The surface this binder covers is a largely hydrophobic stretch of beta sheet, with an open strand edge on one side and helices rich in aromatic residues on the other. It belongs to a PGN_0703 family putative restriction endonuclease from Rhodobaculum claviforme.

The target sequence, which may be one domain of the protein: MLLKSWSLRQTRRGSDVLVRGPGAVVGIESKLTEYLATHRAVFSPAYAEQIRDERREQGYFREMLRLMDAPDSYVWLDAAQMIKHAFGLARTFGGRPVTLLYLFWEPANPEAHRVFTEHRQEIADFAGPVAGSTPAFEAMSYPDLWARWQETGPAPWLAPHLDELRARYEVTL

The starting minibinder, 64 residues long: MDKDKKNVKVLSEVKKVIYNNKDGSVKISRKDGTITITVIDENGNEFVIESDNPELLRLLLLLL

Predicted starting complex, target first:
Amino acid sequence: MLLKSWSLRQTRRGSDVLVRGPGAVVGIESKLTEYLATHRAVFSPAYAEQIRDERREQGYFREMLRLMDAPDSYVWLDAAQMIKHAFGLARTFGGRPVTLLYLFWEPANPEAHRVFTEHRQEIADFAGPVAGSTPAFEAMSYPDLWARWQETGPAPWLAPHLDELRARYEVTL
Amino acid sequence: MDKDKKNVKVLSEVKKVIYNNKDGSVKISRKDGTITITVIDENGNEFVIESDNPELLRLLLLLL
Repeated sequence: MLLKSWSLRQTRRGSDVLVRGPGAVVGIESKLTEYLATHRAVFSPAYAEQIRDERREQGYFREMLRLMDAPDSYVWLDAAQMIKHAFGLARTFGGRPVTLLYLFWEPANPEAHRVFTEHRQEIADFAGPVAGSTPAFEAMSYPDLWARWQETGPAPWLAPHLDELRARYEVTL
Repeated sequence: MDKDKKNVKVLSEVKKVIYNNKDGSVKISRKDGTITITVIDENGNEFVIESDNPELLRLLLLLL
């Protein structure tokens, strides 16, 4: 048991933020500029074999196998990290509604730079294969989140806060 | 259909309570390298935010 625990322990330990509420668990992966460094998907054979024994029927497992054969499929999205976090969330919170939420920054003019368009395409390409799996995968930029709150008629305290966030983080590149 | 509504609702409620900071609504503790923020909304719903990365947690709370 301990050896399997070592090999499958991951993700929530070290870097993630976990939010638990009534009927919901959300594991948050937050990136500002970190995704601008290129990535390749990396899974050790030992890790893959252990996951195969436990999770072979899930969309995340199938996507892991595909990425082992095509590690350059996602250049901006750290798909290996997402999959490893997903397995950790599923192991810890299986049986409850659980979401892996990817929050990422974008400049005010993301359409002006190919990397941001490609990053969003990769997010969409990842979301398809894992749809319907546990955890649910969701992604949202910080500007999208702020705009969502604006649309729902923000409380008087929220509007000046949103203005400050946009002034500081919605920069034109 | 309603999946991103759940996430937005959770984040919105946590943010609202932290911003209003009413007496007894926000409690911060640290234990074994894990920071835990417990938030209780006006309806008595409890939300717990946990991280063992305080820099990431601080940045996330700033950006919300």

Every structure and outcome here is a computed prediction, untested by experiment. The binder's third strand pairs with the target's edge at L18 and R20. Its first helix lies against target W149 and W157, and its second against target V17, I28 and Y142.

When it comes to K3D, S12M and I49Y, predicted binding gets worse. In the first helix, M12 gives up serine's hydrogen bond to target W149. Loop residue D3 loses a faint touch on target E138, while strand residue Y49 still meets target V19. The binder shifts and sheds other first-helix contacts, though no single mutation can be blamed.

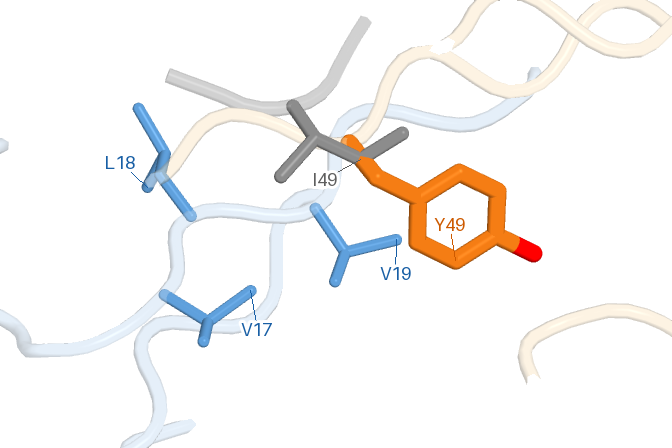
I49Y beside target V17, L18 and V19, with the old side chain gray, the new one orange and target residues blue. Throughout, dashed lines are the polar contacts of just the one model drawn; a bond that most other predictions lack is treated as absent in the text.

If we introduce D4E and L11R, we see looser predicted binding. Binder L11 rests against target L145, but neither R11 nor loop residue E4 finds a lasting partner, and the binder moves. A charge may be unwelcome on this greasy face of the first helix.

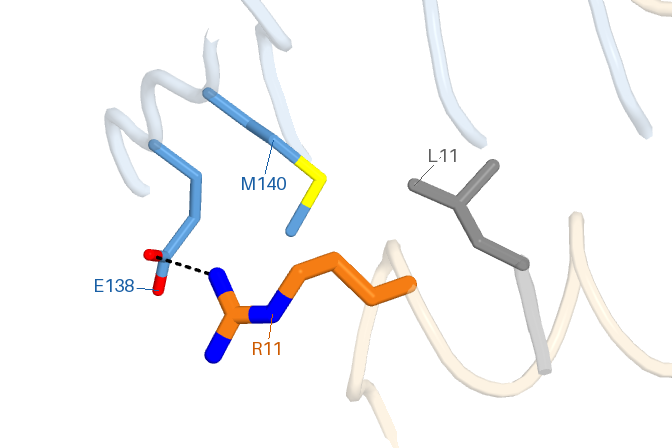
L11R with target E138 and M140, the old binder overlaid on the new pose.

Grafting E50V and L60T onto the best design so far, still the original, leaves its predicted grip about the same. V50 loses the salt bridge to target R20 but keeps the backbone hydrogen bond to target L18. The smaller T60 retains target Y142 and releases V17 and I28. New hydrogen bonds from binder E55, R58 and L59 may compensate. Neither mutation is kept.

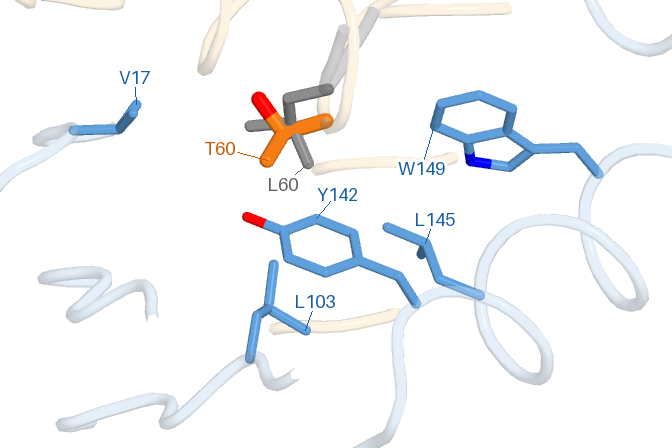
L60T with target V17, L103 and Y142, the old binder overlaid on the new pose.

Predicted binding under N20W and F47E is severely impaired. Binder N20 only grazes target W157, whereas strand residue F47 covers target G21 and P22. Trading that ring for a charge could be costly, but the mutant cannot be placed reliably, so its contacts are unknown.

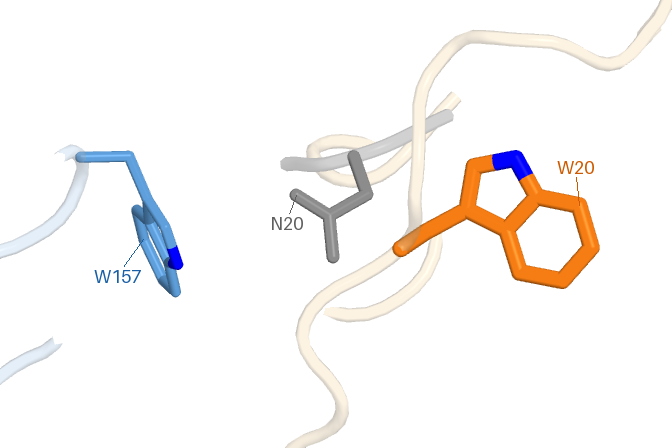
N20W near target W157, the variant overlaid on the earlier pose.

Here's what L59V does to this binder: it lowers predicted affinity. In the second helix, leucine reaches target L32, while valine meets target Y142 instead. Valine's shorter reach or its weaker taste for helices could be responsible.

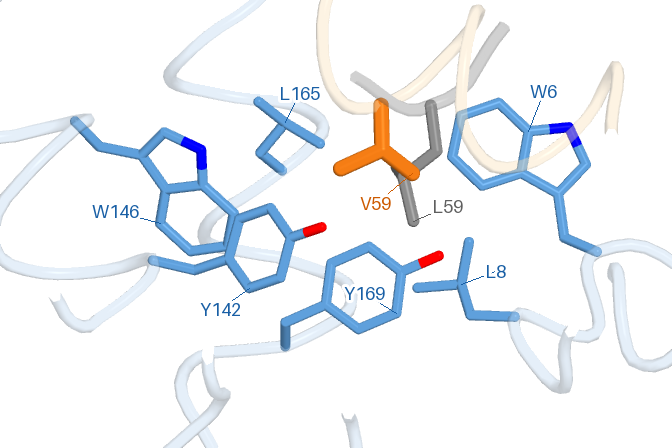
L59V with target Y142, W146 and Y169, the old binder overlaid on the new pose.

With D4Q and Y19M, predicted binding stays about where it was. Binder D4 merely brushes the target, while Q4 hydrogen bonds to target E138, A139 and R148. M19 takes over tyrosine's contact with target W157. The added contacts bring no clear gain, and both mutations are left behind.

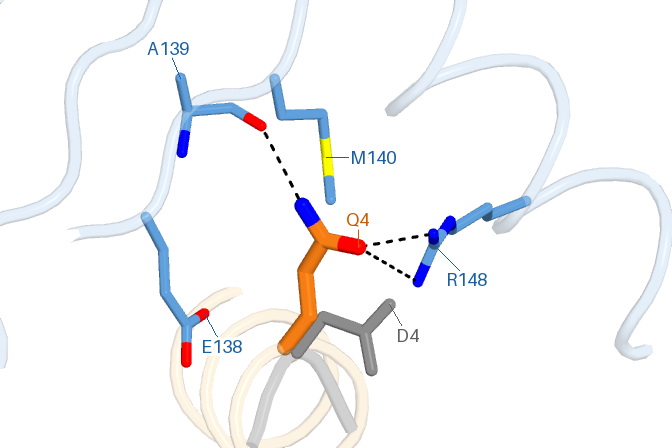
D4Q with target E138, A139, M140 and R148.

Introduce K15A, Y19L and E50R, and we see much looser predicted binding. No dependable bound arrangement emerges. Alanine is probably too short to replace binder K15 against target W157, L158 and H161, and R50 would set a positive charge beside target R20, the former salt bridge partner.

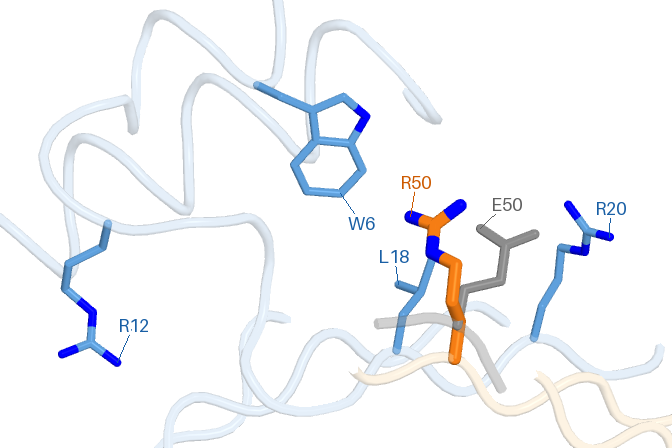
E50R with target W6, R12, L18 and R20.

Putting K15F into the best design so far loosens its modelled grip. The ring touches target W149 and W157 but misses L158 and H161, and binder K16 slips off target W157. Lysine's long, flexible chain seems to follow this surface better than a rigid ring.

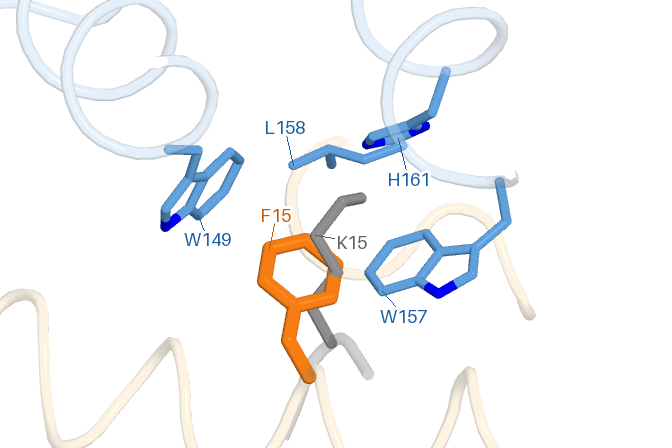
K15F with target W149, W157, L158 and H161.

Under K15W and N45L, computed binding is impaired. W15 keeps target W157 and L158 but, like phenylalanine, misses H161. In the strand, L45 meets target P22 just as asparagine does. That makes position 15 the likelier cause, without proving it.

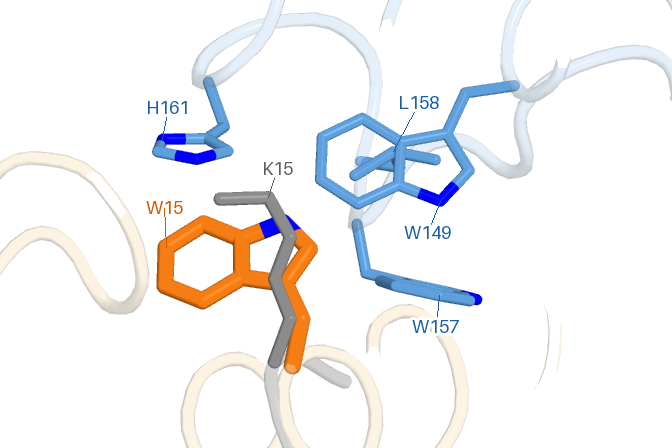
K15W with target W149, W157, L158 and H161.

Here's what L63K does: it keeps predicted affinity roughly unchanged. Near the binder's tail, leucine nestles among target L32, Y142 and Y169, with a backbone hydrogen bond to target W146. Lysine holds none of these, so the contacts don't explain the tolerance. The leucine stays.

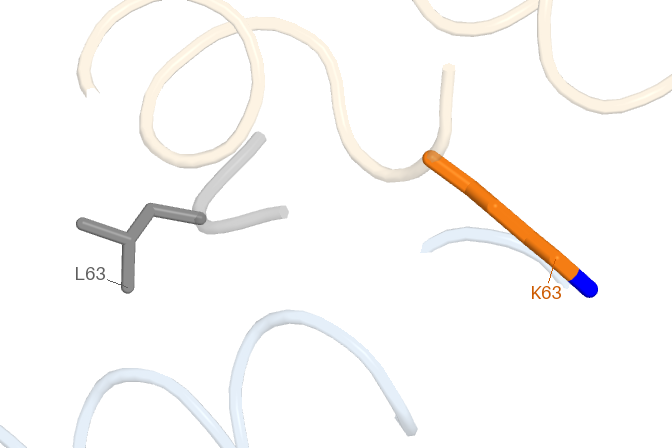
L63K, the old binder overlaid on the new pose, with no target residue near enough to draw.

When it comes to N45Y and D52E, predicted binding gets worse. Y45 still lies against target P22. Loop position 52 trades glancing contacts with target R12, R13 and D16 for one with T11. These small differences offer no clear explanation.

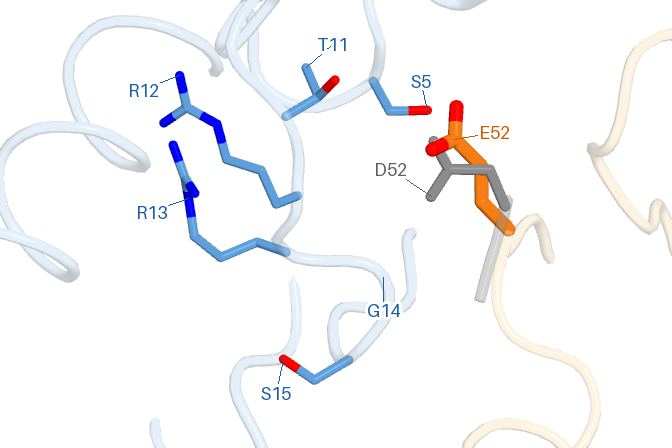
D52E with target T11, R12 and R13.

If we introduce N45Q, we see essentially steady predicted binding. Glutamine offers the same amide on a slightly longer arm and preserves the contact with target P22. It is not carried forward.

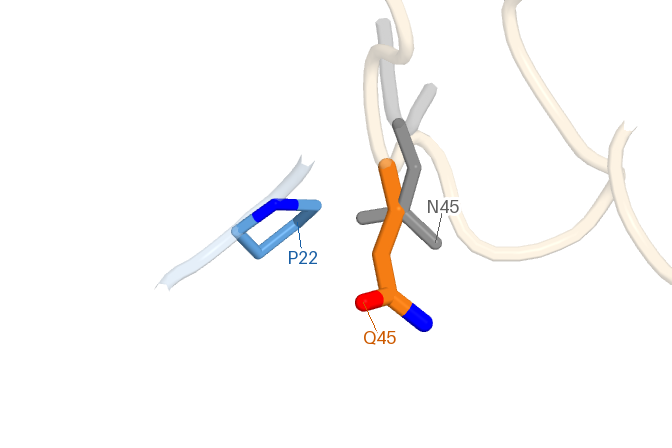
N45Q beside target P22.

Adding K16I and L63I to the best design so far loosens its predicted grip. I16 loses lysine's contact with target W157, and I63 loses leucine's hold around target L32, Y142 and Y169. Since L63K sheds those tail contacts without a clear penalty, the first-helix change may matter more.

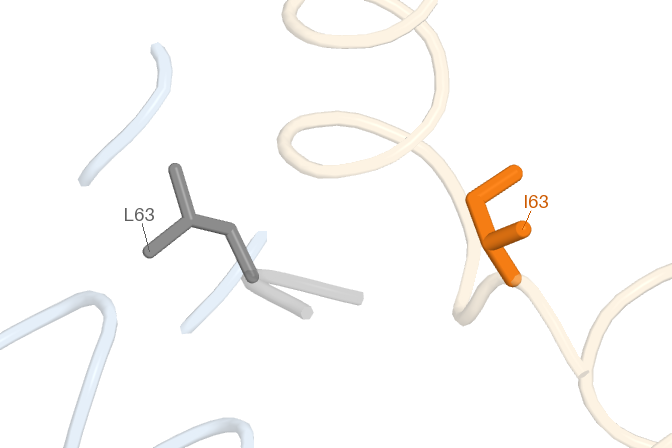
L63I, the old binder overlaid on the new pose, with no target residue near enough to draw.

Predicted binding under N7Y is improved. Early in the first helix, asparagine touches only target T99, while tyrosine spreads across target V26, L101, E138 and M140. Binder K5 also gains a salt bridge to target E138. The broad ring probably covers hydrophobic sheet surface that a small amide leaves exposed. This becomes the best design so far.

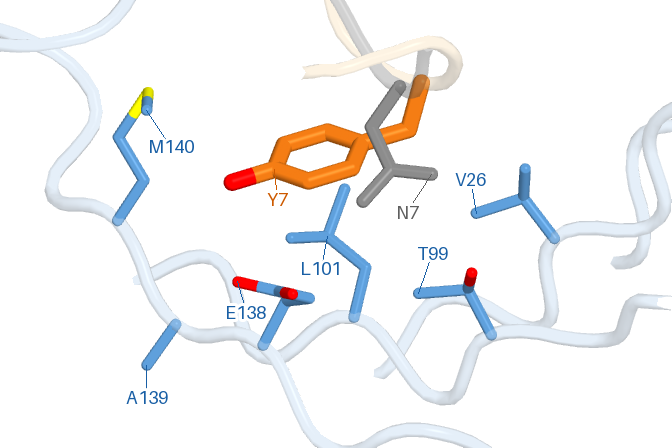
N7Y with target V26, T99, L101, E138 and M140.

Here's what Y7Q, L57F and L60N do to that design: they sharply lower predicted affinity. Q7 abandons the tyrosine's patch, and F57 loses target V17. N60 exchanges leucine's nonpolar contacts for a hydrogen bond to target Y142. The binder shifts, plausibly because both helices lose hydrophobic anchors at once.

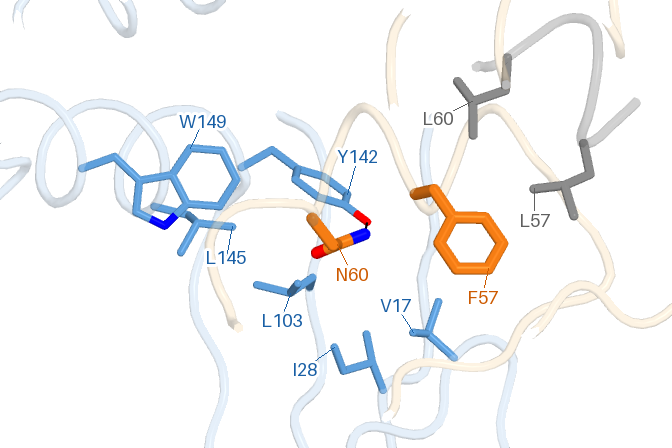
L60N and L57F with target V17, I28 and Y142, the old binder overlaid on the new pose.

With V8M and L60I, predicted binding gets better. The longer M8 keeps target M140 and trades L145 for R148 and W149. I60 keeps target V17, I28 and Y142, adding L103 and a backbone hydrogen bond to W149. The binder resettles, bringing its K6 onto target P97 and its V10 onto target V26, while its K15 leaves target W157. A snugger nonpolar fit could come from either mutation, and both join N7Y.

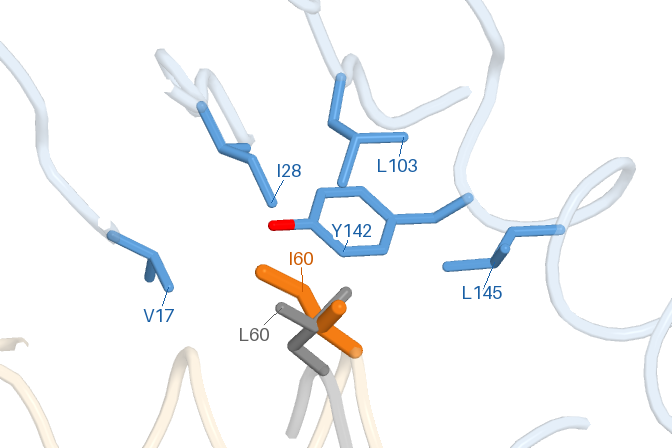
L60I with target V17, I28, L103 and Y142, the old binder overlaid on the new pose.

Introduce I60D, and we see looser predicted binding. Aspartate still touches target I28 and hydrogen bonds to Y142, but it loses target V17, L103 and the backbone bond to W149. The new bond probably cannot repay the cost of burying a charge among oily side chains.

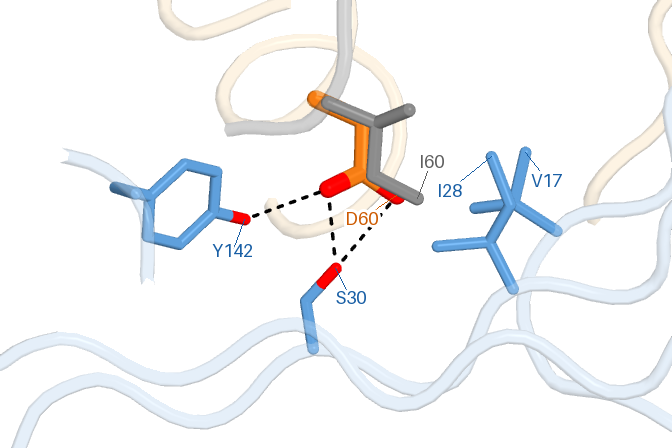
I60D with target V17, I28, S30 and Y142, the old binder overlaid on the new pose.

Grafting L11F, V14A and E50D onto the best design so far greatly loosens its modelled grip. F11 adds target V19, I28 and L101 to leucine's W149 contact, A14 loses a light touch on target V19, and D50 preserves glutamate's interactions. Binder V10 and L59 leave target V26 and W146, respectively. The ring may crowd the interface, but the contacts don't account for so large a drop.

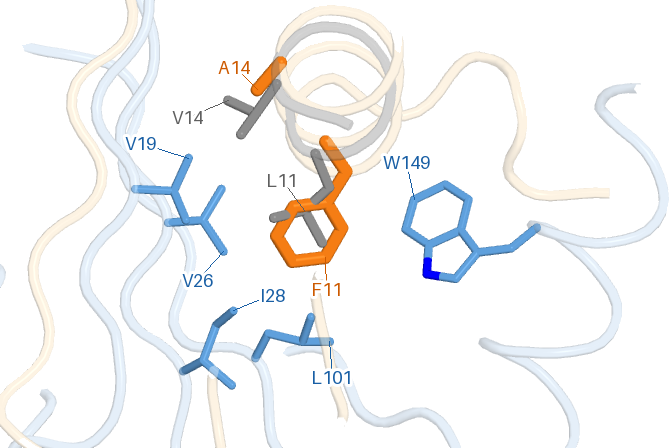
L11F and V14A with target V19, V26, I28, L101 and W149.

Under Y19N, D52R and L61F, predicted binding is improved. Binder position 19 moves from target L158 to A155, and R52 gives up aspartate's salt bridge with target R13, only skimming D16. In the second helix, F61 reaches target V19, where leucine has no lasting contact. That added hydrophobic cover may outweigh the losses, though its effect isn't isolated. All three mutations are kept.

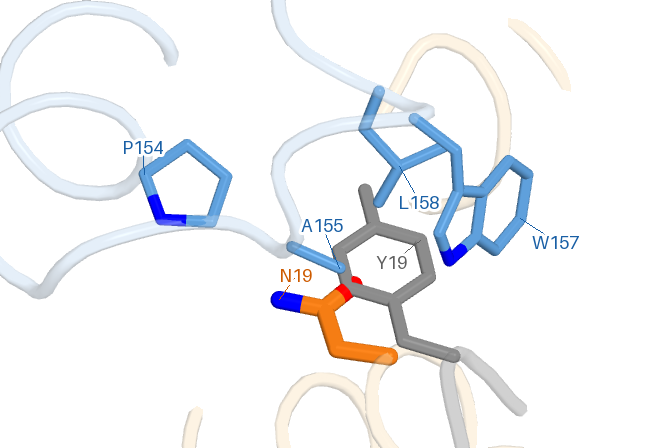
Y19N with target P154, A155, W157 and L158.

The best design overall carries N7Y, V8M, Y19N, D52R, L60I and L61F. It is predicted to bind far better than the start, with a confidently modelled interface.

Its sequence: MDKDKKYMKVLSEVKKVINNNKDGSVKISRKDGTITITVIDENGNEFVIESRNPELLRLIFLLL

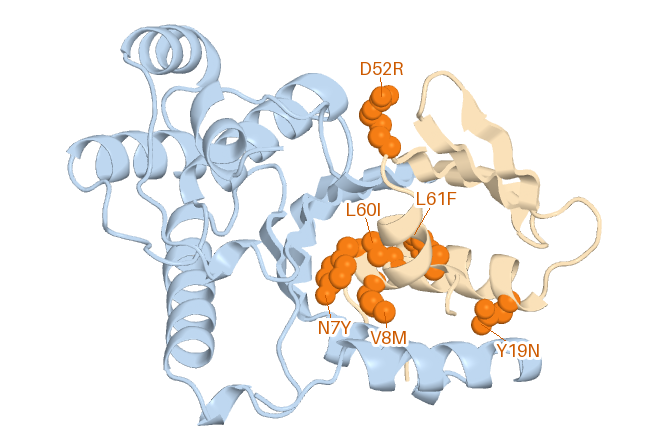
The final complex, with the target pale blue, the binder pale orange and side chains that differ from the start as orange spheres.

So what does this target want? The predictions favor hydrophobic cover of its sheet from both binder helices. The clearest case is tyrosine at binder position 7, over target V26 and L101. Methionine at 8 and isoleucine at 60 are favored as a pair, and phenylalanine at 61 alongside N19 and R52. Leucine remains the choice at 11, 57 and 59, and flexible lysine at 15. Along the strand, binder positions 48 and 50 pair with the target through their backbones, and binder F47 covers target G21 and P22.

The predictions argue against aspartate at binder position 60, valine at 59 and aromatic rings at 15. More tentatively, since these come bundled with other mutations, they also disfavor arginine or phenylalanine at 11 and a negative charge at 47.